Client: The target is demethylmenaquinone methyltransferase from the PVC group of bacteria, possibly just one domain of it: MSQPVDLNDNAWMSSVDGKREYNKALFAVVAAKYDFVTKALSLGRDQAWKRKLIAALPELPTPRCLDLASGTGDVAFALADRYPQGLIIGLDLSEEMLDVARVRQNQDNVAFQLGDMAETGIQSGSIDIVTGSYALRNAACLDAALDEIARVLRPGGYAAFLDFSKPKNRFIQVIQNGVLTLWGSFWGLMLHQKPSTYAYIAKSLRQFPDRGTLHEMIRERGFTDLKSSRFYFGTLELVVFQAPPAP

The starting binder is a nanobody, numbered sequentially along its chain: QVQLVESGGGLAKPGGSLRLSCVATGTSFDIVRMGWYRQAPGKDRELVAEIFINGRINYADSVKGRFTISRDDAKNAVYLQMSDLKSEDTAVYYCNIDLHDIDSDRSTRDNYWGQGTRVTVSS

Here is the predicted structure of the unmutated complex.
């Protein structure tokens, strides 16, 4: 029998399969309080950043949209509100997060499904818009996630991702990681009596490439027109890019 | 082009049951909404029941508790189980489907109607 994932055990974060199981266990624990924690960690700015993500997307009458790591559904619902004649697929590894999203849902054009952003099961070239908030940092294998985004996007399709970002300067990285660890540990202790519960942001960010490296990884897959916006003293980045046009 | 094939209509006695089926064929697509409408002689077409991709269901007040709509996405089919039939249920029943075409150069949302199937409830 498999053992339960220990949220304090960093060994799970050091392999693709381990990180996948860690994330699944983590978000099962936090699902009920996710919206509050997201607000607390962002000092109330999370919704404004997600509105900027939505505003960066093109005007399309009936887009097929894929929202990766959809969680409790904020971005998926915003997509549905902006594109009422579109189809929105929200994908997440945590059934507990999706259960919250389904209870919250008022839109008729959103379908939530259980899945891995590295292996979505979505037909190649069938998606007009891919989004994710706090998705890429949580990917078990970033290269596989980027490959999957490239595969599902239609030629000329858009991708927009909002996540914590990592500067190149190592001293700033250490300070950033320290602040995120302390803040996450505080809320983990306050809400779940386990300081490590929300310190995962800092843990996963240590494994995440810096902004320049991330942009190169995106460009290596043939994506074009990359635009980067930074918020919250450079702690967050909204990155928008396009699949190349049809030959 | 998408083609809708309806079946299951016919004659029933009051209190009886019928099961309508509608199968969409023709293209690769995702079905956002599937529904049944009916039109009695001399009346406007009215919604009977509809089911959305998220599983949400809407029934007309006149059929609540008697009719059950369901969908089978593997077969691209919608079903209407009609129970406790009344003479007022006599009508031509039409399948209506909203879908997103997967194979077009750009995504489209299209609406399709079936040709209709007659349901007659008489003693």
């Amino acid at each position: 029998m498999s053992q339960p994932v220990d949220l304090n055990d960093n060994a799970w974060m050091s392999s693709v399969d381990g990180k996948r199981e860690y994330n699944k266990a983590l978000f099962a624990v936090v699902a009920a309080k996710y919206d509050f924690v997201t607000k607390a960690l962002s000092l109330g700015r999370d919704q404004a950043w997600k509105r900027k993500l939505i505003a960066a997307l093109p005007e399309l009458p009936t887009p097929r949209c894929l929202d990766l790591a959809s969680g409790t559904g904020d971005v998926a619902f915003a997509l549905a509100d902006r594109y009422p004649q579109g189809l929105i697929i929200g994908l997440d590894l945590s059934e507990e997060m999706l259960d919250v999203a389904r209870v919250r849902q008022n839109q008729d054009n959103v379908a939530f499904q259980l899945g891995d952003m590295a292996e979505t099961g979505i037909q190649s070239g069938s998606i007009d818009i891919v989004t994710g908030s706090y998705a890429l940092r949580n990917a078990a294998c970033l290269d596989a996630a980027l490959d999957e985004i490239a595969r599902v996007l239609r030629p000329g399709g858009y991708a927009a991702f909002l996540d914590f970002s990592k500067p190149k300067n190592r001293f700033i990285q250490v300070i950033q990681n320290g602040v995120l660890t302390l803040w996450g540990s505080f809320w983990g202790l306050m809400l779940h009596q386990k300081p490590s519960t929300y310190a995962y942001i800092a843990k996963s960010l240590r494994q995440f490439p810096d902004r320049g490296t991330l942009h190169e990884m995106i460009r290596e897959r043939g994506f074009t027109d990359l635009k980067s916006s930074r918020f919250y003293f450079g702690t967050l980045e909204l990155v928008v890019f396009q699949a190349p046009p049809a030959p | 082009q998408v083609q809708l094939v309806e079946s299951g209509g016919g004659l029933a006695k009051p209190g009886g049951s019928l099961r309508l089926s509608c199968v969409a064929t023709g293209t690769s697509f995702d079905i956002v909404r599937m529904g049944w409408y009916r039109q009695a002689p001399g009346k406007d077409r009215e919604l009977v029941a509809e089911i959305f991709i998220n599983g949400r269901i809407n029934y007309a007040d006149s059929v609540k508790g008697r009719f059950t709509i369901s969908r089978d996405d593997a077969k691209n089919a919608v079903y209407l189980q009609m129970s406790d039939l009344k003479s007022e249920d006599t009508a031509v029943y039409y399948c209506n489907i909203d879908l997103h075409d997967i194979d077009s150069d750009r995504s489209t949302r299209d609406n399709y109607w079936g040709q209709g199937t007659r349901v007659t409830v008489s003693s």

Where do they meet?

Consultant: At a patch of target strands, bearing Arg64, Leu87 and Ala111, and the loops around them. In the binder's CDR1, Asp30 pairs with target Arg64. In CDR2, Ile53 rests on target Leu87 and Ala111, while Phe52 and Arg56 meet target Asp108. CDR3 reaches across to target Thr62, Asp128 and Arg154. All the structures and binding effects here are computed, and none is measured.

Client: The first step takes binder Asp30 to Trp. What happens?

Consultant: Predicted binding is improved. Asp30 makes a salt bridge with target Arg64 and touches Leu87. Trp gives up the charge pairing but lies against both residues, and also reaches target Ile89, Ile122, Ser126 and Ile127. Covering that largely nonpolar surface probably outweighs the salt bridge. CDR3 adjusts too, gaining backbone hydrogen bonds to target Arg64 and Thr62 and losing its bonds to Arg154. This becomes the current lead.

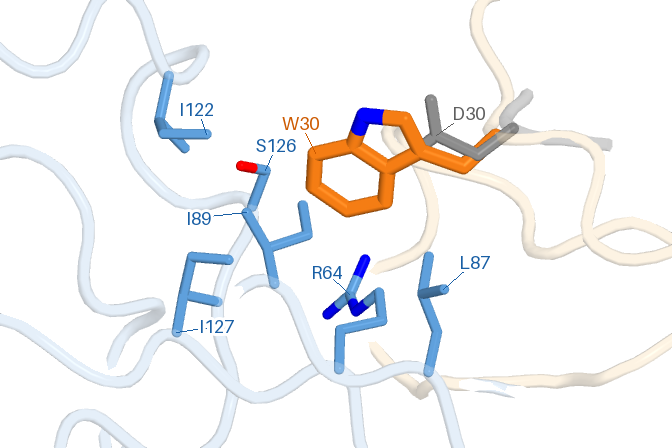
Binder Asp30 to Trp beside target Arg64, Leu87, Ile89, Ile122, Ser126 and Ile127, with the old side chain gray, the new one orange and target residues blue. Each close-up shows one of several predicted models, with close polar atoms joined by dashes; the discussion ignores those that don't recur across predictions.

Client: What about Ile53 to Arg, in CDR2?

Consultant: It ranks far lower, so Ile stays. Ile53 sits against target Leu87, Asn109 and Ala111. With Arg, the calculation finds no dependable binding arrangement, so there are no new contacts to read. A long, charged side chain presumably suits this mostly nonpolar spot poorly.

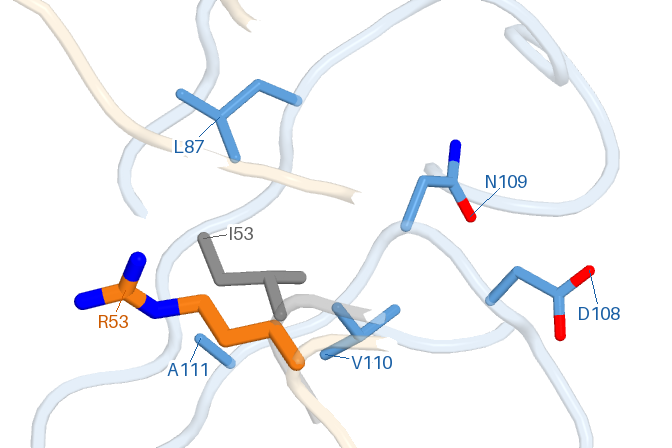
Binder Ile53 to Arg, with target Leu87, Asp108, Asn109, Val110 and Ala111.

Client: And binder Arg109 to Glu, in CDR3?

Consultant: The calculation strongly disfavors it, and Arg is kept. Arg109 leans on target Thr62, whereas the Glu variant cannot be placed on the target with confidence. Reversing the charge may disturb the loop or its approach to the target, but that contact alone doesn't explain so large a drop.

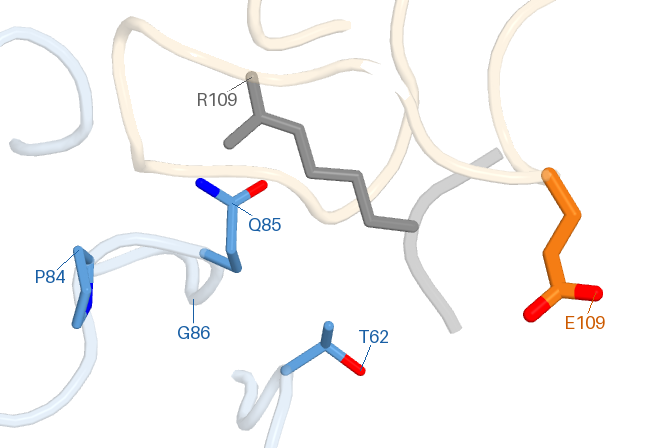
Binder Arg109 to Glu, with the variant laid onto the earlier design's pose near target Thr62, Pro84, Gln85 and Gly86.

Client: How does binder Ile53 to His fare?

Consultant: Predicted binding is greatly reduced, and the lead is unchanged. As with Arg, no reliable complex emerges to compare with Ile's fit against target Leu87, Asn109 and Ala111. His is shorter than Arg and usually neutral, so charge is unlikely to be the whole story. Both results suggest a need for a compact hydrophobic side chain.

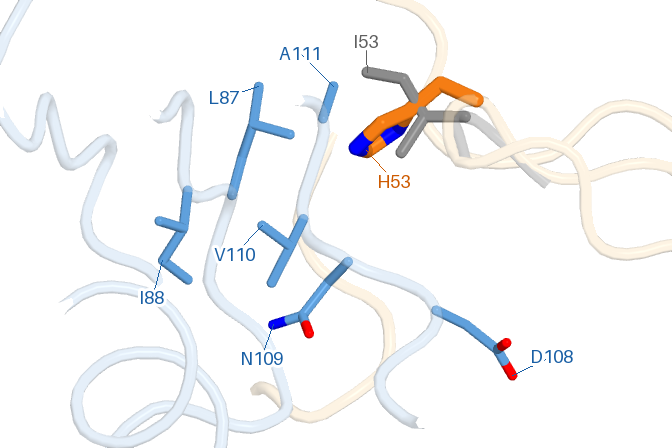
Binder Ile53 to His, with the variant laid onto the earlier design's pose near target Leu87, Ile88, Asp108, Asn109, Val110 and Ala111.

Client: Next door, binder Phe52 to His?

Consultant: That ranks worse and is dropped. Either ring lies against target Asp108, and His gains no hydrogen bond to it. The contacts don't settle the cause, though the larger, less polar Phe ring may cover the surface better.

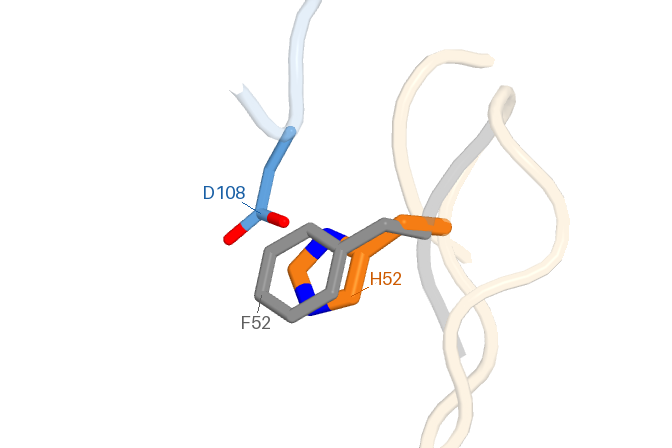
Binder Phe52 to His beside target Asp108.

Client: Now a combined step in CDR3: Ile102 to Leu, Asp105 to Thr and Arg106 to Ala.

Consultant: Together they rank higher and become the current lead. Binder Ile102 touches target Gln123 and Ser126, with a backbone hydrogen bond to Arg64. Leu stays against Ser126, but its backbone bonds to Gln123 instead. Binder Asp105 only grazes target Arg154, while Thr makes a backbone hydrogen bond to it. Neither Arg nor Ala at binder position 106 holds a lasting contact.

Elsewhere, binder Ser28 gains a hydrogen bond to target Gln123, and Trp30 loses touch with Arg64, Ser126 and Ile127. The loop may be settling more comfortably, but no single substitution can take the credit.

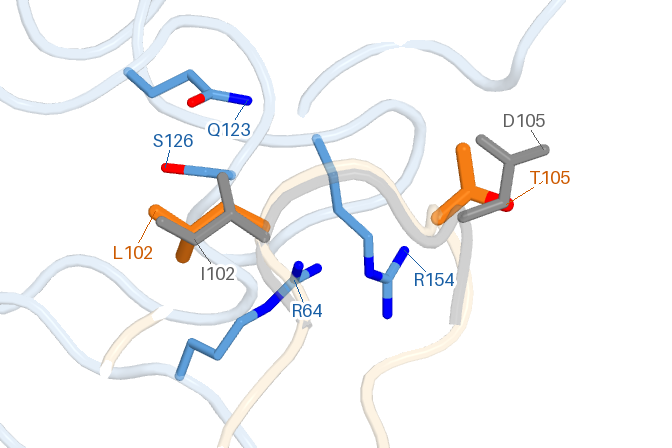
Binder Ile102 to Leu and Asp105 to Thr, with target Arg64, Gln123, Ser126 and Arg154.

Client: What does binder Asp101 to Asn do?

Consultant: Predicted binding is essentially unchanged, and Asp stays. Both residues hydrogen-bond to target Arg64 through their backbone, which probably explains why removing the side chain's charge matters so little.

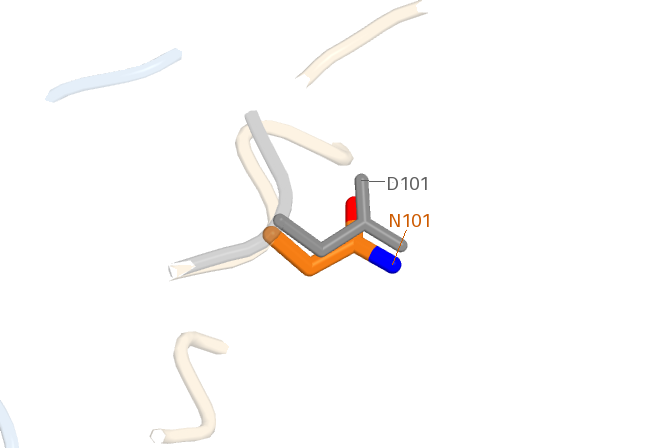
Binder Asp101 to Asn, with no target residue close enough to be drawn.

Client: Back in CDR2, Asn54 to Ser?

Consultant: This is favored by the calculation and joins the current lead. Asn54 touches target Gln105 and hydrogen-bonds to the backbone of target Gln107. Ser trades those for contact with target Asp108. Binder Trp30 regains target Ile127, while binder Thr105 loses its bond to Arg154 and binder Ser107 its contact with Arg64. The smaller side chain may let the nanobody seat better, even at the cost of hydrogen bonds.

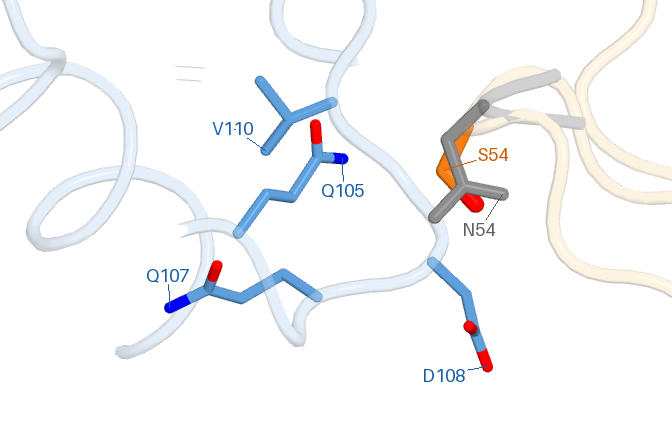
Binder Asn54 to Ser, with target Gln105, Gln107, Asp108 and Val110.

Client: Suppose we change Val32 to Ile in CDR1.

Consultant: Predicted binding is reduced, so Val remains. Both touch target Leu87, but with Ile present, binder Trp30 loses target Ile122 and Ile127, and binder Leu102 loses its backbone bond to Gln123. The extra carbon seems to nudge its neighbors out of place.

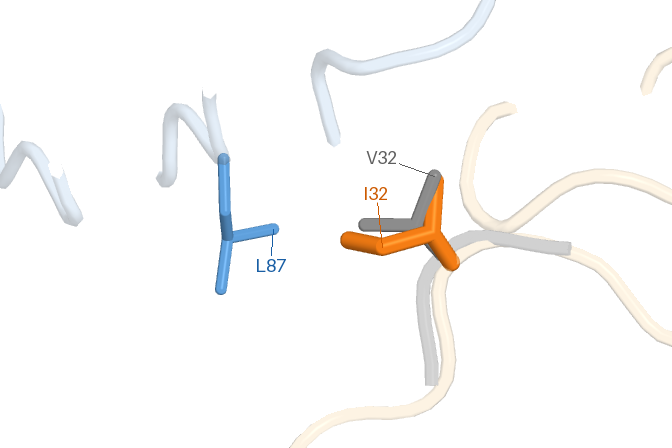
Binder Val32 to Ile beside target Leu87.

Client: And Ser28 to Tyr, in the same loop?

Consultant: It ranks much worse and is set aside. Ser28 hydrogen-bonds to target Gln123, whereas Tyr merely rests against it. Binder Leu102's backbone bond to Gln123 goes as well, although binder Ser107 gains a bond to target Thr62. A bulky ring probably disrupts the polar contacts around Gln123.

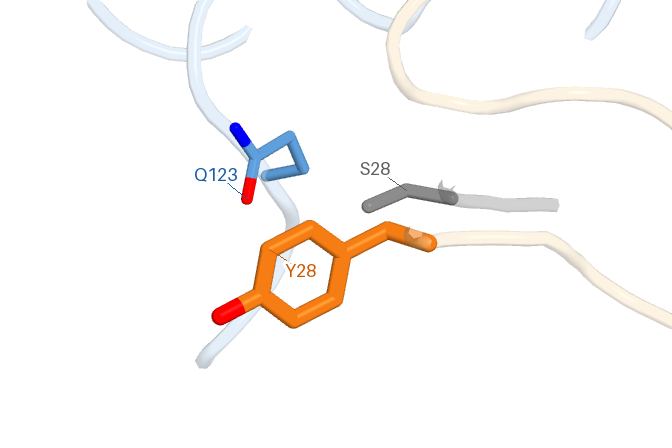
Binder Ser28 to Tyr beside target Gln123.

Client: What comes of binder Phe52 to Gln?

Consultant: The calculation disfavors it, and Phe is retained. Gln still touches target Asp108 without hydrogen-bonding to it, and binder Leu102's bond to target Gln123 is lost. Taken with His, this suggests that a nonpolar ring serves better here than a polar group, despite the acidic neighbor.

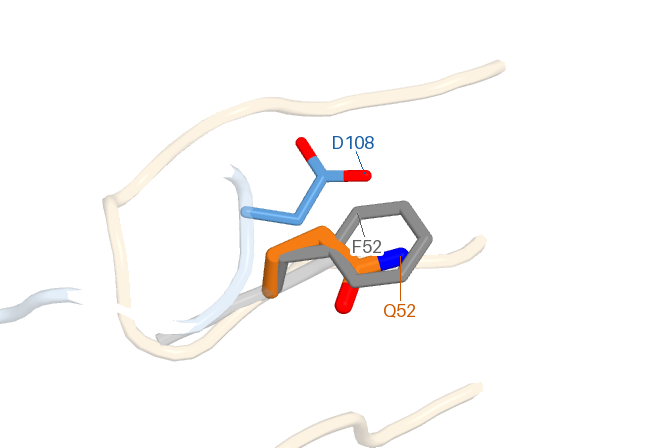
Binder Phe52 to Gln beside target Asp108.

Client: How about binder Trp30 to Tyr, Val32 to Ile and Ser107 to Ala together?

Consultant: The combination ranks far lower, and none of it is carried forward. Tyr30 keeps target Leu87 and Ile89 but misses Ile122 and Ile127. Ile32 touches Leu87, as Val does. Binder Ala107 keeps its backbone bond to target Thr62 but lacks the hydroxyl with which Ser bonds to Asp128 and the Thr62 backbone. Binder Ile53 also loses target Leu87, and Leu102 its bond to Gln123. Ile32 is disfavored on its own, but this step cannot apportion the loss among the substitutions.

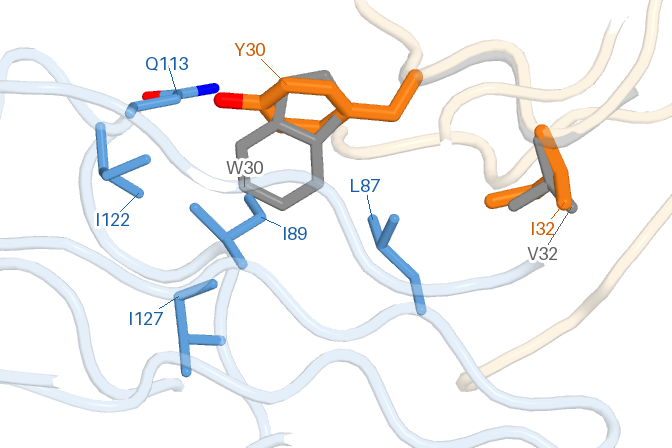
Binder Trp30 to Tyr and Val32 to Ile, with target Leu87, Ile89, Gln113, Ile122 and Ile127.

Client: In CDR3, Leu102 to His?

Consultant: Predicted binding is sharply reduced, and Leu stays. Leu102 touches target Ser126 and bonds through its backbone to Gln123. His instead meets target Arg64 and hydrogen-bonds to Asp128, and the binder shifts position. Binder Trp30 and His100 gain interactions with Arg64, but Val32 loses target Leu87, Ile53 loses target Asn109, and Asp101 loses its bond to Arg64. The new polar contacts apparently don't repay the disturbed fit.

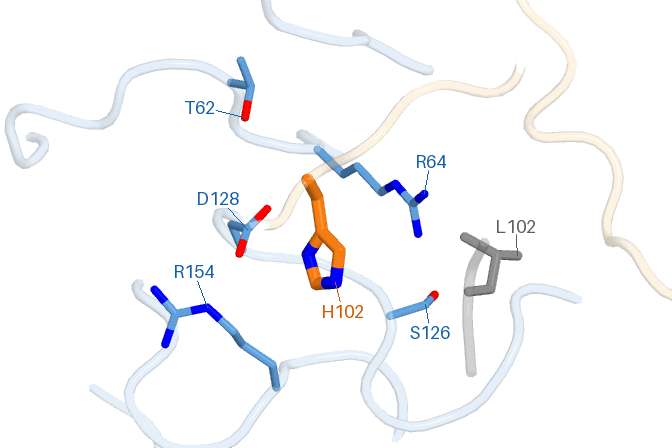
Binder Leu102 to His, with the old binder laid onto the new pose near target Thr62, Arg64, Ser126, Asp128 and Arg154.

Client: And binder Leu102 to Tyr?

Consultant: That is heavily disfavored, leaving the lead as it is. Tyr lies against target Arg64, Gln123 and Ser126, but the backbone bond to Gln123 disappears, as do the bonds that binder Ser28 and Asp103 make to it. Binder Trp30 picks up target Arg64 and Ser126 while losing Ile127. Both His and Tyr cost bonding to Gln123, suggesting that a ring fits poorly here.

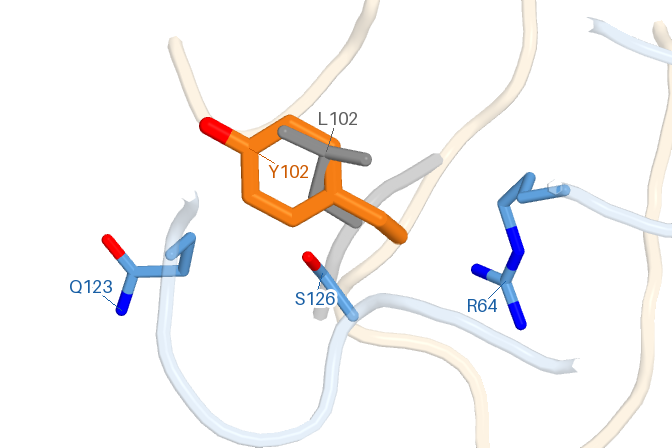
Binder Leu102 to Tyr, with target Arg64, Gln123 and Ser126.

Client: What about binder Trp30 to Phe by itself?

Consultant: It ranks far worse, so Trp is kept. Phe covers target Leu87 and Ile89 but falls short of Ile122 and Ile127. Binder Ile53 loses Leu87, and Leu102 its bond to Gln123, just as in the combination containing Tyr30. Being aromatic is apparently not enough, and Trp's double ring seems needed to span the patch.

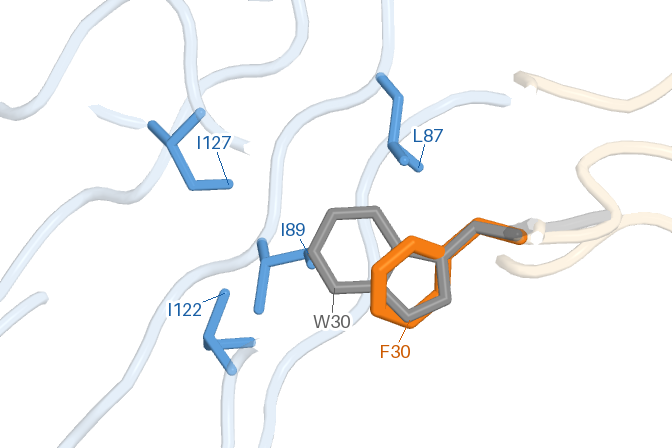
Binder Trp30 to Phe, with target Leu87, Ile89, Ile122 and Ile127.

Client: Which design comes out best overall?

Consultant: The one carrying Asp30 to Trp, Asn54 to Ser, Ile102 to Leu, Asp105 to Thr and Arg106 to Ala. It ranks far higher than the start, and its interface is predicted with confidence: QVQLVESGGGLAKPGGSLRLSCVATGTSFWIVRMGWYRQAPGKDRELVAEIFISGRINYADSVKGRFTISRDDAKNAVYLQMSDLKSEDTAVYYCNIDLHDLDSTASTRDNYWGQGTRVTVSS

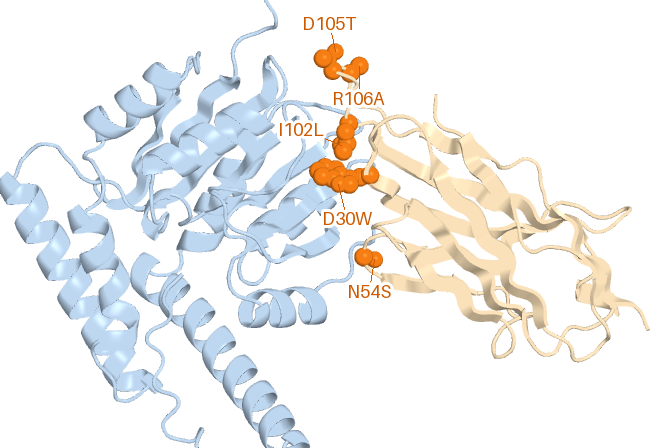
The whole final complex, with the target pale blue, the binder pale orange and the side chains that differ from the start as orange spheres.

Client: So what does this target want from a binder?

Consultant: The predictions favor a well-fitted hydrophobic center. Binder Trp30 spans target Leu87, Ile89, Ile122 and Ile127, while compact Val32 and Ile53 join His100 around Leu87. At target Asp108, they favor the nonpolar ring of binder Phe52 and a small Ser54, alongside Arg56's salt bridge.

Around that center, the favored design has a polar rim. Binder Ser28, Asp103 and the backbone of aliphatic Leu102 hydrogen-bond to target Gln123, the CDR3 backbone holds target Arg64, and binder Ser107 links target Thr62 and Asp128. Binder position 101 accepts Asp or Asn.

On the binder, the predictions argue against smaller rings at 30, extra bulk at 28 or 32, polar replacements at 52 or 53, rings at 102, and charge reversal at 109. An added contact tends not to help when it unsettles the hydrophobic center or the bonds to target Gln123.